User: How does this 65-residue minibinder sit on its target, the methylated-DNA--[protein]-cysteine S-methyltransferase from Sutterella?

Target: MPLILSLKKAAAAGISLRFIHVPLGEGLPLALRCWMLTADADGILGLSSVYSQGCMADEAAGTLLASQPKPASAAGEAYLAAAADRLHAWWAGDGSALNDADKLFSKQLPGTDFEKSVWAAARRVQPGSCASYGDIAGVIGVPRGAQAVGNALRRNPVLLMTPCHRVLPASAA

Starting design: SIDEAIEKVKEDPNLPEEVKEQLLEALRRLKKKPKKEQARVKYRVLSLVQAVMTQFGGSPPFPPD

Modelled complex:
């Protein structure tokens, strides 16, 4: 069983999953190109690499892609499809495809008010640009909060669609 | 740069060794691609690598192109 997440527990909680093939980078390891989307009936709950699920081998990643879990709800399935469409467009070269992707996010998405403020500010950082932790702290009104911003970014539940990779510590900015 | 990304992955104390090896292999294969192909996919591949590092409580991100 290549997943840390229990499929039975997810289904019981109304959480649907979809494993997405990244058609980018022919010849790169398949496990890097296999990502897990999760959703409830209210929207997207997460996007993570299968590496976080203990899937390290291309054969295991291929099995996940070939044998999709049954959706827990029609609404969840619709959110997974919409998010997948945006991700595929982004991977095909549409730099704006993930703009406003937070419209798909579930209001059940975990996070403190502070964390959500950080993630919302990060989403405003445009493709090809970057911001410092201090920049984000300033924008959200906590000018001495750079360390707390960094901590919030590391807890990002929806990787890529909330682009924490565009926010850098001051020493790297 | 791809070289900066390689060094950041090598230095990351939070990545499991097997994940580190996978990321380094991906970056090395990217670096061997023709320069036009590199330019076309580099940002998105680096974004995937950085996102994986974040999942493991990772190092600060390296700058995007």
């Amino acid at each position: 069983m290549p997943l840390i997440l229990s499929l039975k527990k997810a289904a019981a909680a109304g959480i649907s999953l979809r494993f997405i093939h990244v058609p980018l980078g022919e010849g790169l390891p398949l496990a890097l190109r296999c990502w897990m989307l999760t959703a409830d009936a209210d929207g997207i709950l997460g996007l993570s690499s299968v590496y976080s699920q203990g899937c390290m081998a291309d054969e295991a990643a291929g099995t996940l892609l070939a044998s999709q879990p049954k959706p827990a709800s029609a609404a969840g399935e619709a959110y997974l499809a919409a998010a997948a469409d945006r991700l595929h467009a982004w991977w095909a070269g549409d730099g704006s495809a993930l703009n406003d992707a937070d419209k798909l996010f579930s209001k059940q998405l975990p996070g403190t008010d502070f964390e959500k403020s950080v993630w919302a500010a990060a989403r405003r950082v445009q493709p090809g640009s970057c911001a410092s932790y201090g920049d984000i702290a300033g924008v959200i009104g906590v000018p001495r909060g750079a360390q707390a911003v960094g901590n919030a970014l590391r807890r990002n539940p929806v990787l890529l669609m909330t682009p924490c990779h565009r926010v850098l510590p001051a020493s790297a900015a | 740069s791809i070289d900066e990304a390689i060094e950041k992955v090598k230095e990351d104390p939070n990545l499991p060794e097997e994940v580190k090896e996978q990321l380094l292999e991906a970056l090395r294969r990217l670096k061997k691609k023709p320069k036009k192909e590199q330019a076309r996919v580099k940002y998105r591949v680096l974004s995937l690598v950085q996102a994986v590092m974040t999942q493991f409580g990772g190092s600060p991100p390296f700058p995007p192109d």

Advisor: Every structure and binding outcome here comes from prediction, and none is measured. The binder's third helix supplies most of the interface. Its R44 hydrogen-bonds to the backbone of target W90 and W91, while L48, A51 and V52 cover a hydrophobic patch around target W35, L159 and L160. Further along, Q55 and F56 meet the target's S48 to S52 stretch. Helix 2 runs past target M56, Y51 and P29, and P63 in the binder's tail rests on target L168.

User: What happens with E25D, K33R and F56V?

Advisor: Predicted binding is reduced. The shorter D25 gives up a faint touch on target P29, R33 keeps the hydrogen bond to the backbone of target E26, and V56 still meets target Y51 and S52. Valine offers less surface than phenylalanine, which may matter, but the three changes cannot be separated. The starting sequence stays as the working design.

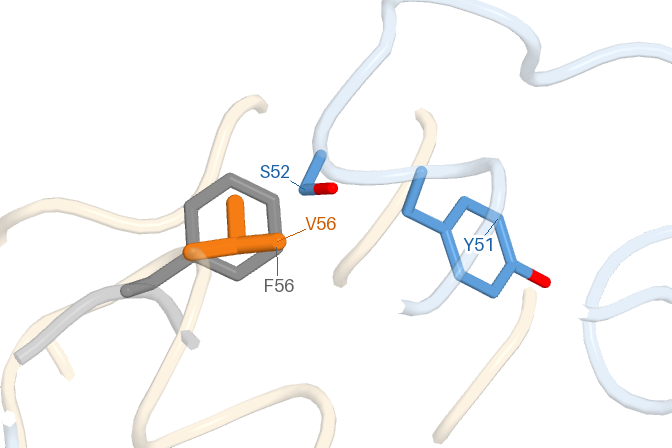
F56V beside target Y51 and S52, with the old side chain gray, the new one orange and target residues blue. These views use one predicted model apiece and draw its polar contacts as dashes; the discussion ignores those that don't recur across predictions.

User: What about A26L with P60L?

Advisor: This mutant comes out behind in the prediction. A26 sits on target P29, whereas the bulkier leucine meets target G25, and the binder shifts. Position 60 trades glancing contacts with target Y133 and P169 for one with L168. The tail gains some packing, but binder Q22 loses its hydrogen bond to target Y51, suggesting that helix 2 is less well seated.

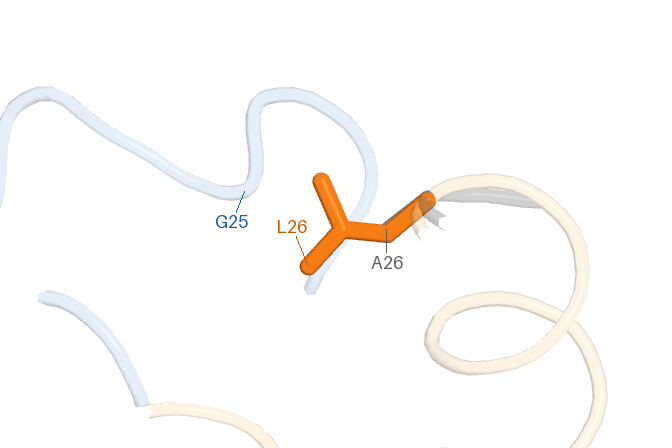
A26L near target G25, with the old binder laid onto the new pose.

User: And L23I, F62I and D65T?

Advisor: Computed binding goes down. I23 loses leucine's light contact with target L32 and Y51, position 62 grazes target H165 instead of L168, and position 65 has no lasting partner either way. Binder K33 also loses its hydrogen bond to target E26. These small differences point to no single cause.

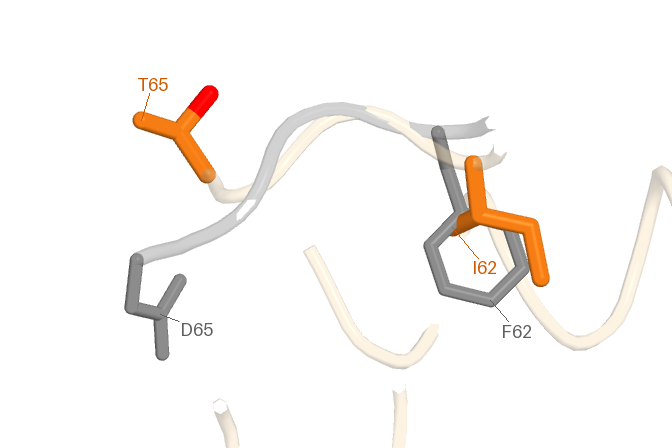
F62I and D65T, with no target residue close enough to be drawn.

User: How do L48M and P61S fare?

Advisor: They give a predicted gain, and both enter the working design. In helix 3, M48 keeps leucine's contacts with target W35 and L160 and adds V22, so the longer, flexible side chain may fit this hydrophobic patch better. In the tail, S61 lies against target L168, where proline only brushed target A172. Either change could be responsible.

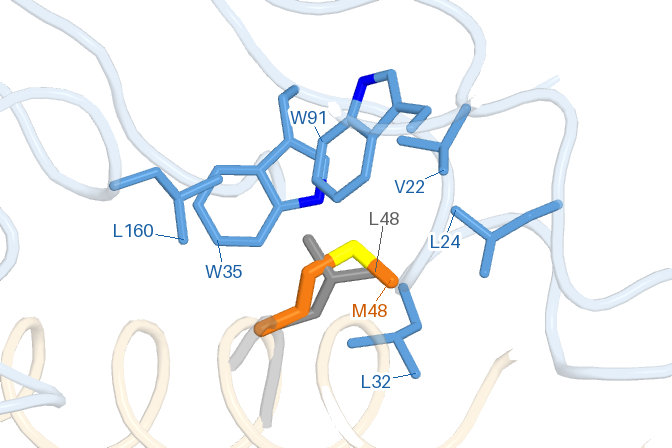
L48M among target V22, L24, L32, W35, W91 and L160.

User: What does R29Y do?

Advisor: Predicted binding is essentially unchanged, so R29 stays. This helix 2 arginine hydrogen-bonds to the backbone of target G27 and lies against L28 and P29, while tyrosine simply rests on G27. That hydrogen bond appears dispensable.

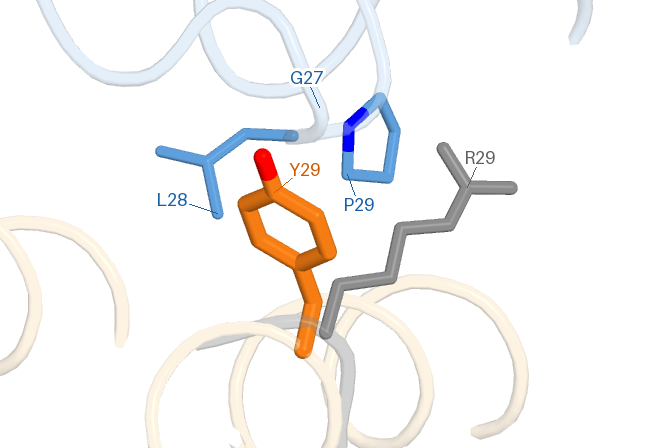
R29Y beside target G27, L28 and P29.

User: And E25Q, on the same helix?

Advisor: It comes out about level in the prediction and is not kept. Glutamine removes the negative charge and makes fuller contact with target P29, which glutamate only skims, but that brings no evident benefit.

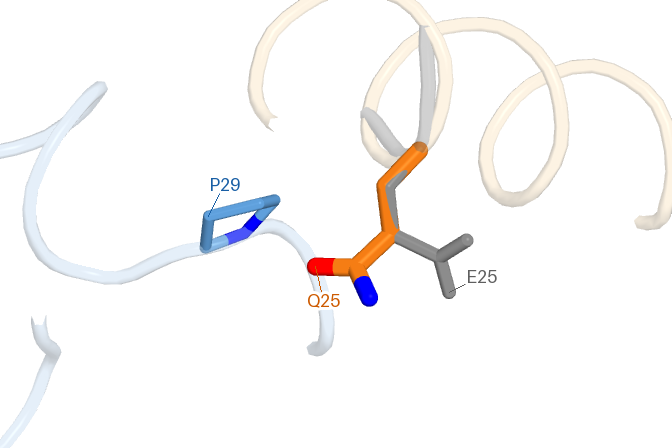
E25Q next to target P29.

User: What about V45I, P63K and P64V together?

Advisor: Computed binding goes up, and all three join the working design. In the tail, K63 lies against target C130 and A173 instead of proline's partner L168, while V64 just grazes target H165. In helix 3, I45 loses valine's packing on target L28 and only brushes L24. Helix 2 also changes partners, leaving target M56 as binder Q22 gains hydrogen bonds to the backbone of target L30 and A31. Removing two prolines may let the tail settle differently, though no one change can take the credit.

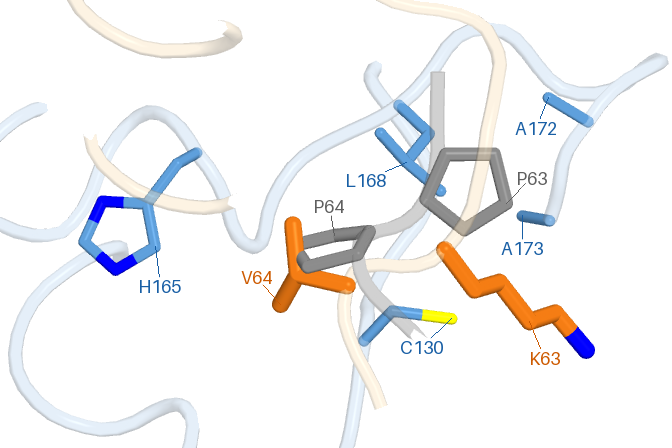
P63K and P64V with target C130, H165, L168, A172 and A173.

User: What does Q50F do?

Advisor: Predicted binding is improved, and F50 is carried forward. Glutamine at this helix 3 position packs only against target H165. Phenylalanine keeps that contact and reaches target C164 and L168, while binder V64 also settles onto H165. A flat ring plausibly suits the histidine and the nonpolar surface beside it.

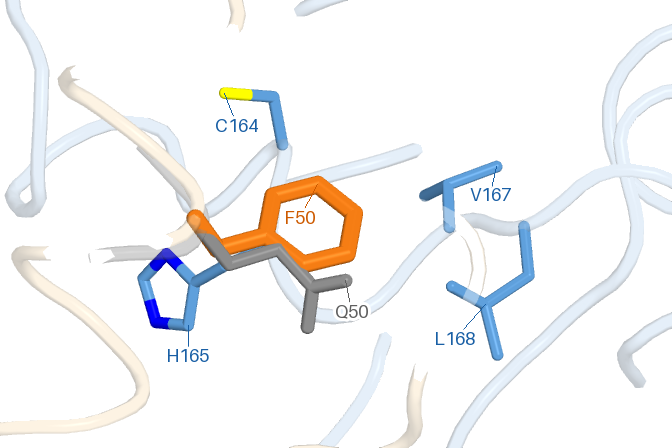
Q50F with target C164, H165, V167 and L168.

User: And M48I?

Advisor: That brings a large predicted loss. In the working design, M48 touches target V22, W35, W91 and L160, whereas isoleucine reaches only V22 and L24. Binder Q22 also loses its bonds to the target backbone. Both side chains are hydrophobic, so shape is the likely issue: isoleucine is shorter and branches right beside the helix backbone.

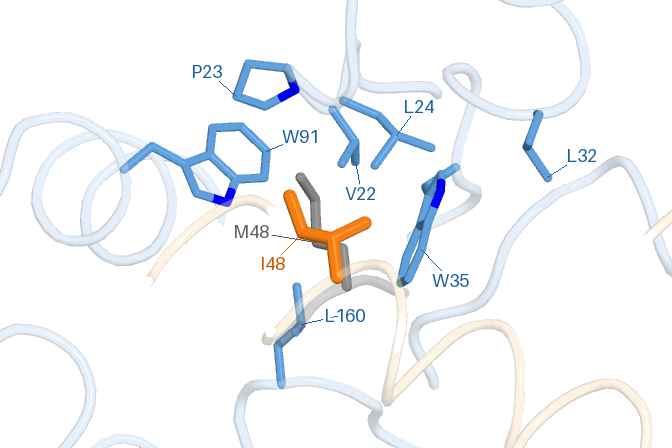
M48I among target V22, P23, L24, L32, W35, W91 and L160.

User: How about M48E with K63P?

Advisor: The mutant comes out far behind in the prediction. It cannot be placed reliably on the target, so its contacts are unknown. Putting a charge into methionine's hydrophobic site is probably costly, and proline may also undo the packing of K63 on target C130 and A173.

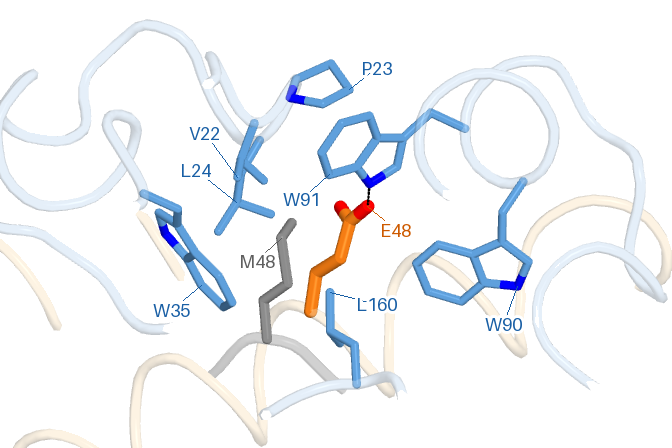
M48E with target residues including V22, W35, W91 and L160.

User: What comes of V19M, V41Y and F56N?

Advisor: Computed binding holds roughly steady, and none is adopted. M19 and Y41 make fuller contact with target Y51 and L24, respectively, than the valines do. N56 replaces ring packing on target Y51 and S52 with a hydrogen bond to S52. These effects may cancel, or each may be small.

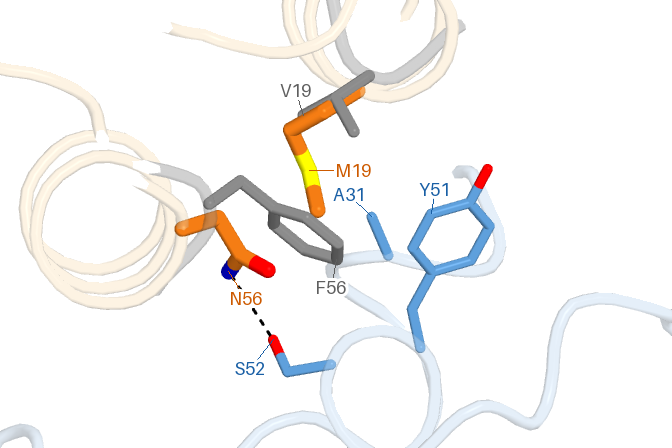
F56N and V19M with target A31, Y51 and S52.

User: What if Y43F is combined with M48I?

Advisor: Predicted binding is sharply reduced. Lacking the hydroxyl, F43 loses the hydrogen bond to target R166, though it keeps W90 and adds H165. Of methionine's partners, I48 retains only target V22. Since M48I alone gives a large loss, this says little about Y43F.

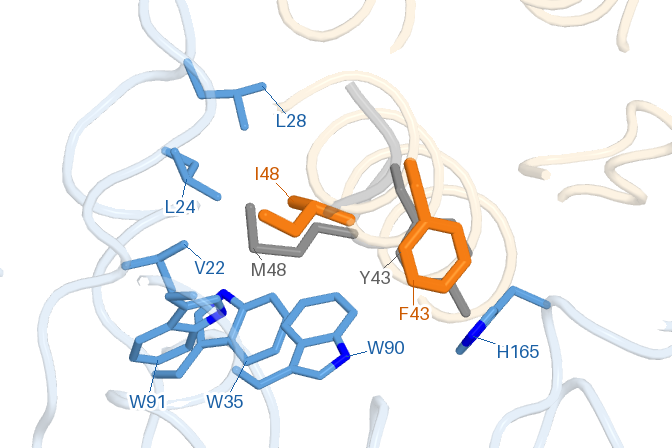
M48I and Y43F with target residues including V22, W35, W90, W91 and H165.

User: And Q55T, F62Q and K63R?

Advisor: Computed binding goes down steeply. Q55 in helix 3 hydrogen-bonds to target S52 and the backbone of S49, and rests against S48 and L159. Threonine makes only faint contacts, probably because it is too short to reach. In the tail, neither Q62 nor R63 holds onto the target, so the packing on target C130 and A173 goes too. Helix and tail may both contribute.

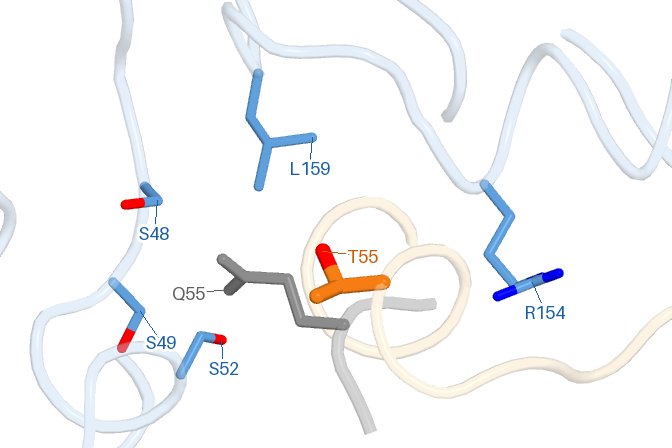
Q55T with target S48, S49, S52, R154 and L159.

User: What about restoring starting residues with F50Q, S61P and K63P?

Advisor: This falls far behind the working design in the prediction. Q50 keeps target H165 but loses C164 and L168. Neither proline finds a stable partner, whereas S61 meets target P169 and K63 meets target C130 and A173. The result agrees with the earlier gain from F50 and suggests that the tail matters as well.

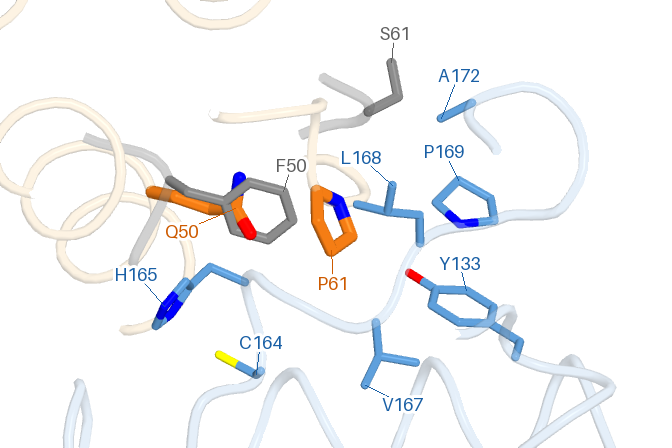
S61P and F50Q with target residues including C164, H165, L168 and P169.

User: How do F50L, F56I and F62N fare?

Advisor: The predicted loss is large, and no dependable binding arrangement emerges. The mutant removes the rings that lie on target C164, H165 and L168 and on target Y51 and S52, along with F62, which only skims L168. Aliphatic side chains may cover those surfaces poorly, but there are no new contacts to test that idea against.

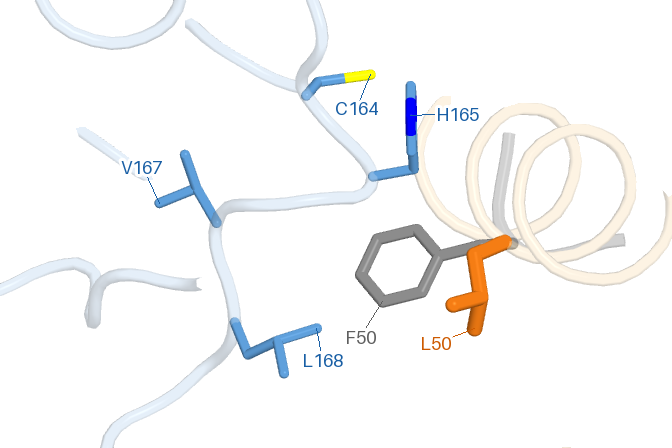
F50L with target C164, H165, V167 and L168.

User: What does S47T do?

Advisor: It leaves predicted binding about the same, and S47 is retained. Both side chains sit against target W90 and H165, so this helix 3 site seems to have room for an extra methyl group without rewarding it.

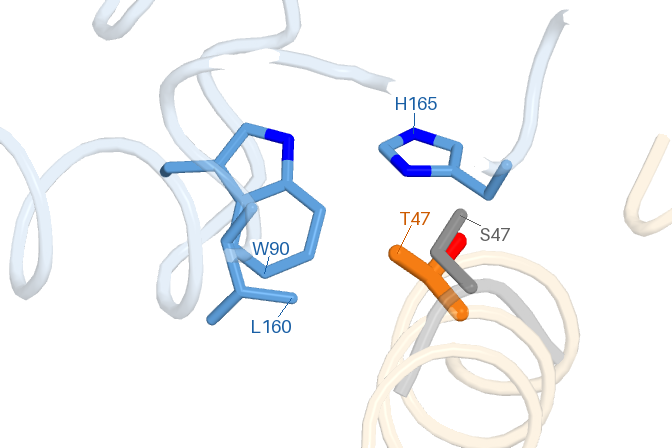
S47T with target W90, L160 and H165.

User: And K33L with F50H?

Advisor: There is no clear predicted gain or loss, so the working design stands. Loop position 33 has no lasting target contact before or after. H50 packs only on target H165, as glutamine did, yet the mutant keeps pace, hinting that a ring matters more than reaching C164 and L168. Helix 2 complicates that reading, because it regains target M56 while Q22 loses its bonds to the target backbone.

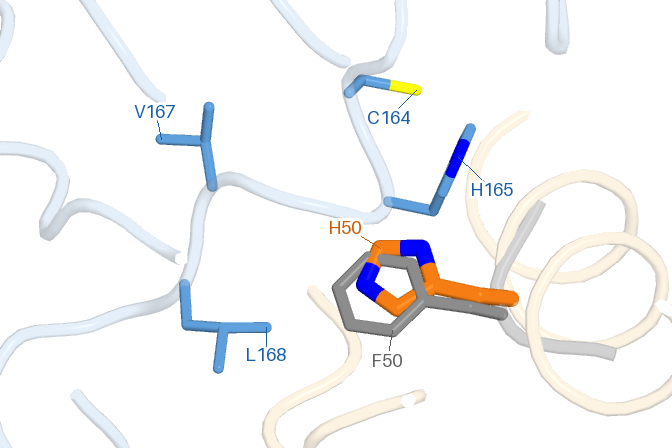
F50H with target C164, H165, V167 and L168.

User: What happens with R44E, S47D and A51M?

Advisor: Predicted binding is greatly reduced, and the binder has no reliable placement. In the working design, R44 hydrogen-bonds to the backbone of target W90 and W91, S47 touches W90 and H165, and A51 touches L159. Glutamate cannot donate arginine's hydrogen bonds, aspartate puts a charge beside a tryptophan, and methionine may crowd alanine's site. Any of these could disturb helix 3's fit.

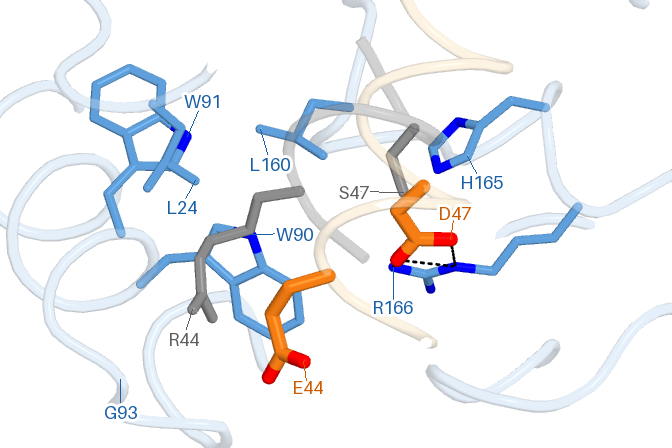
R44E and S47D with target residues including W90, W91, H165 and R166.

User: Which design is best overall?

Advisor: The working design carrying V45I, L48M, Q50F, S61 from P61S, P63K and P64V comes out far ahead of the start in the prediction, and its interface is modelled with confidence.

Final design: SIDEAIEKVKEDPNLPEEVKEQLLEALRRLKKKPKKEQARVKYRILSMVFAVMTQFGGSPSFKVD

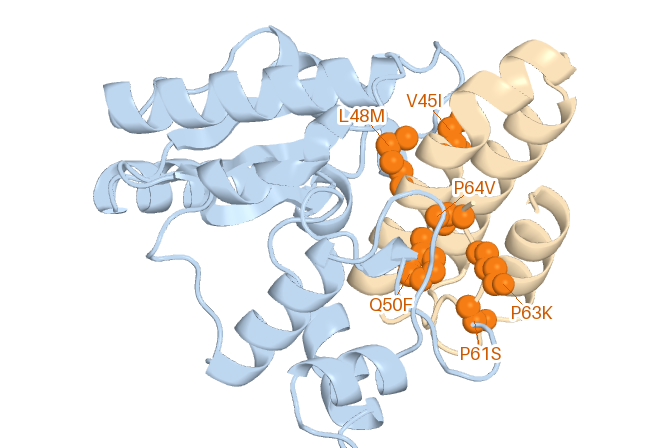
The whole final complex, with the target pale blue, the binder pale orange and side chains that differ from the start as orange spheres.

User: What does this target want from a binder?

Advisor: The predictions favor a helix laid across the hydrophobic surface around target W35, W91 and L160. The clearest preferences are a long, unbranched, nonpolar methionine at binder position 48 and a ring at position 50 against target H165, with phenylalanine the best supported.

Evidence from combined changes also favors keeping long hydrogen-bond donors on either side, R44 for the backbone of target W90 and W91 and Q55 for target S49 and S52, with small residues at 47 and 51. It likewise favors S61 and K63 in the tail, against target P169, C130 and A173. Binder positions 25 and 29 seem more tolerant.

The predictions disfavor isoleucine at 48 most directly. With less certainty about the individual changes, they also argue against acidic residues at 44, 47 or 48, a shortened side chain at 55, prolines at 61 and 63, and removing several interface rings at once.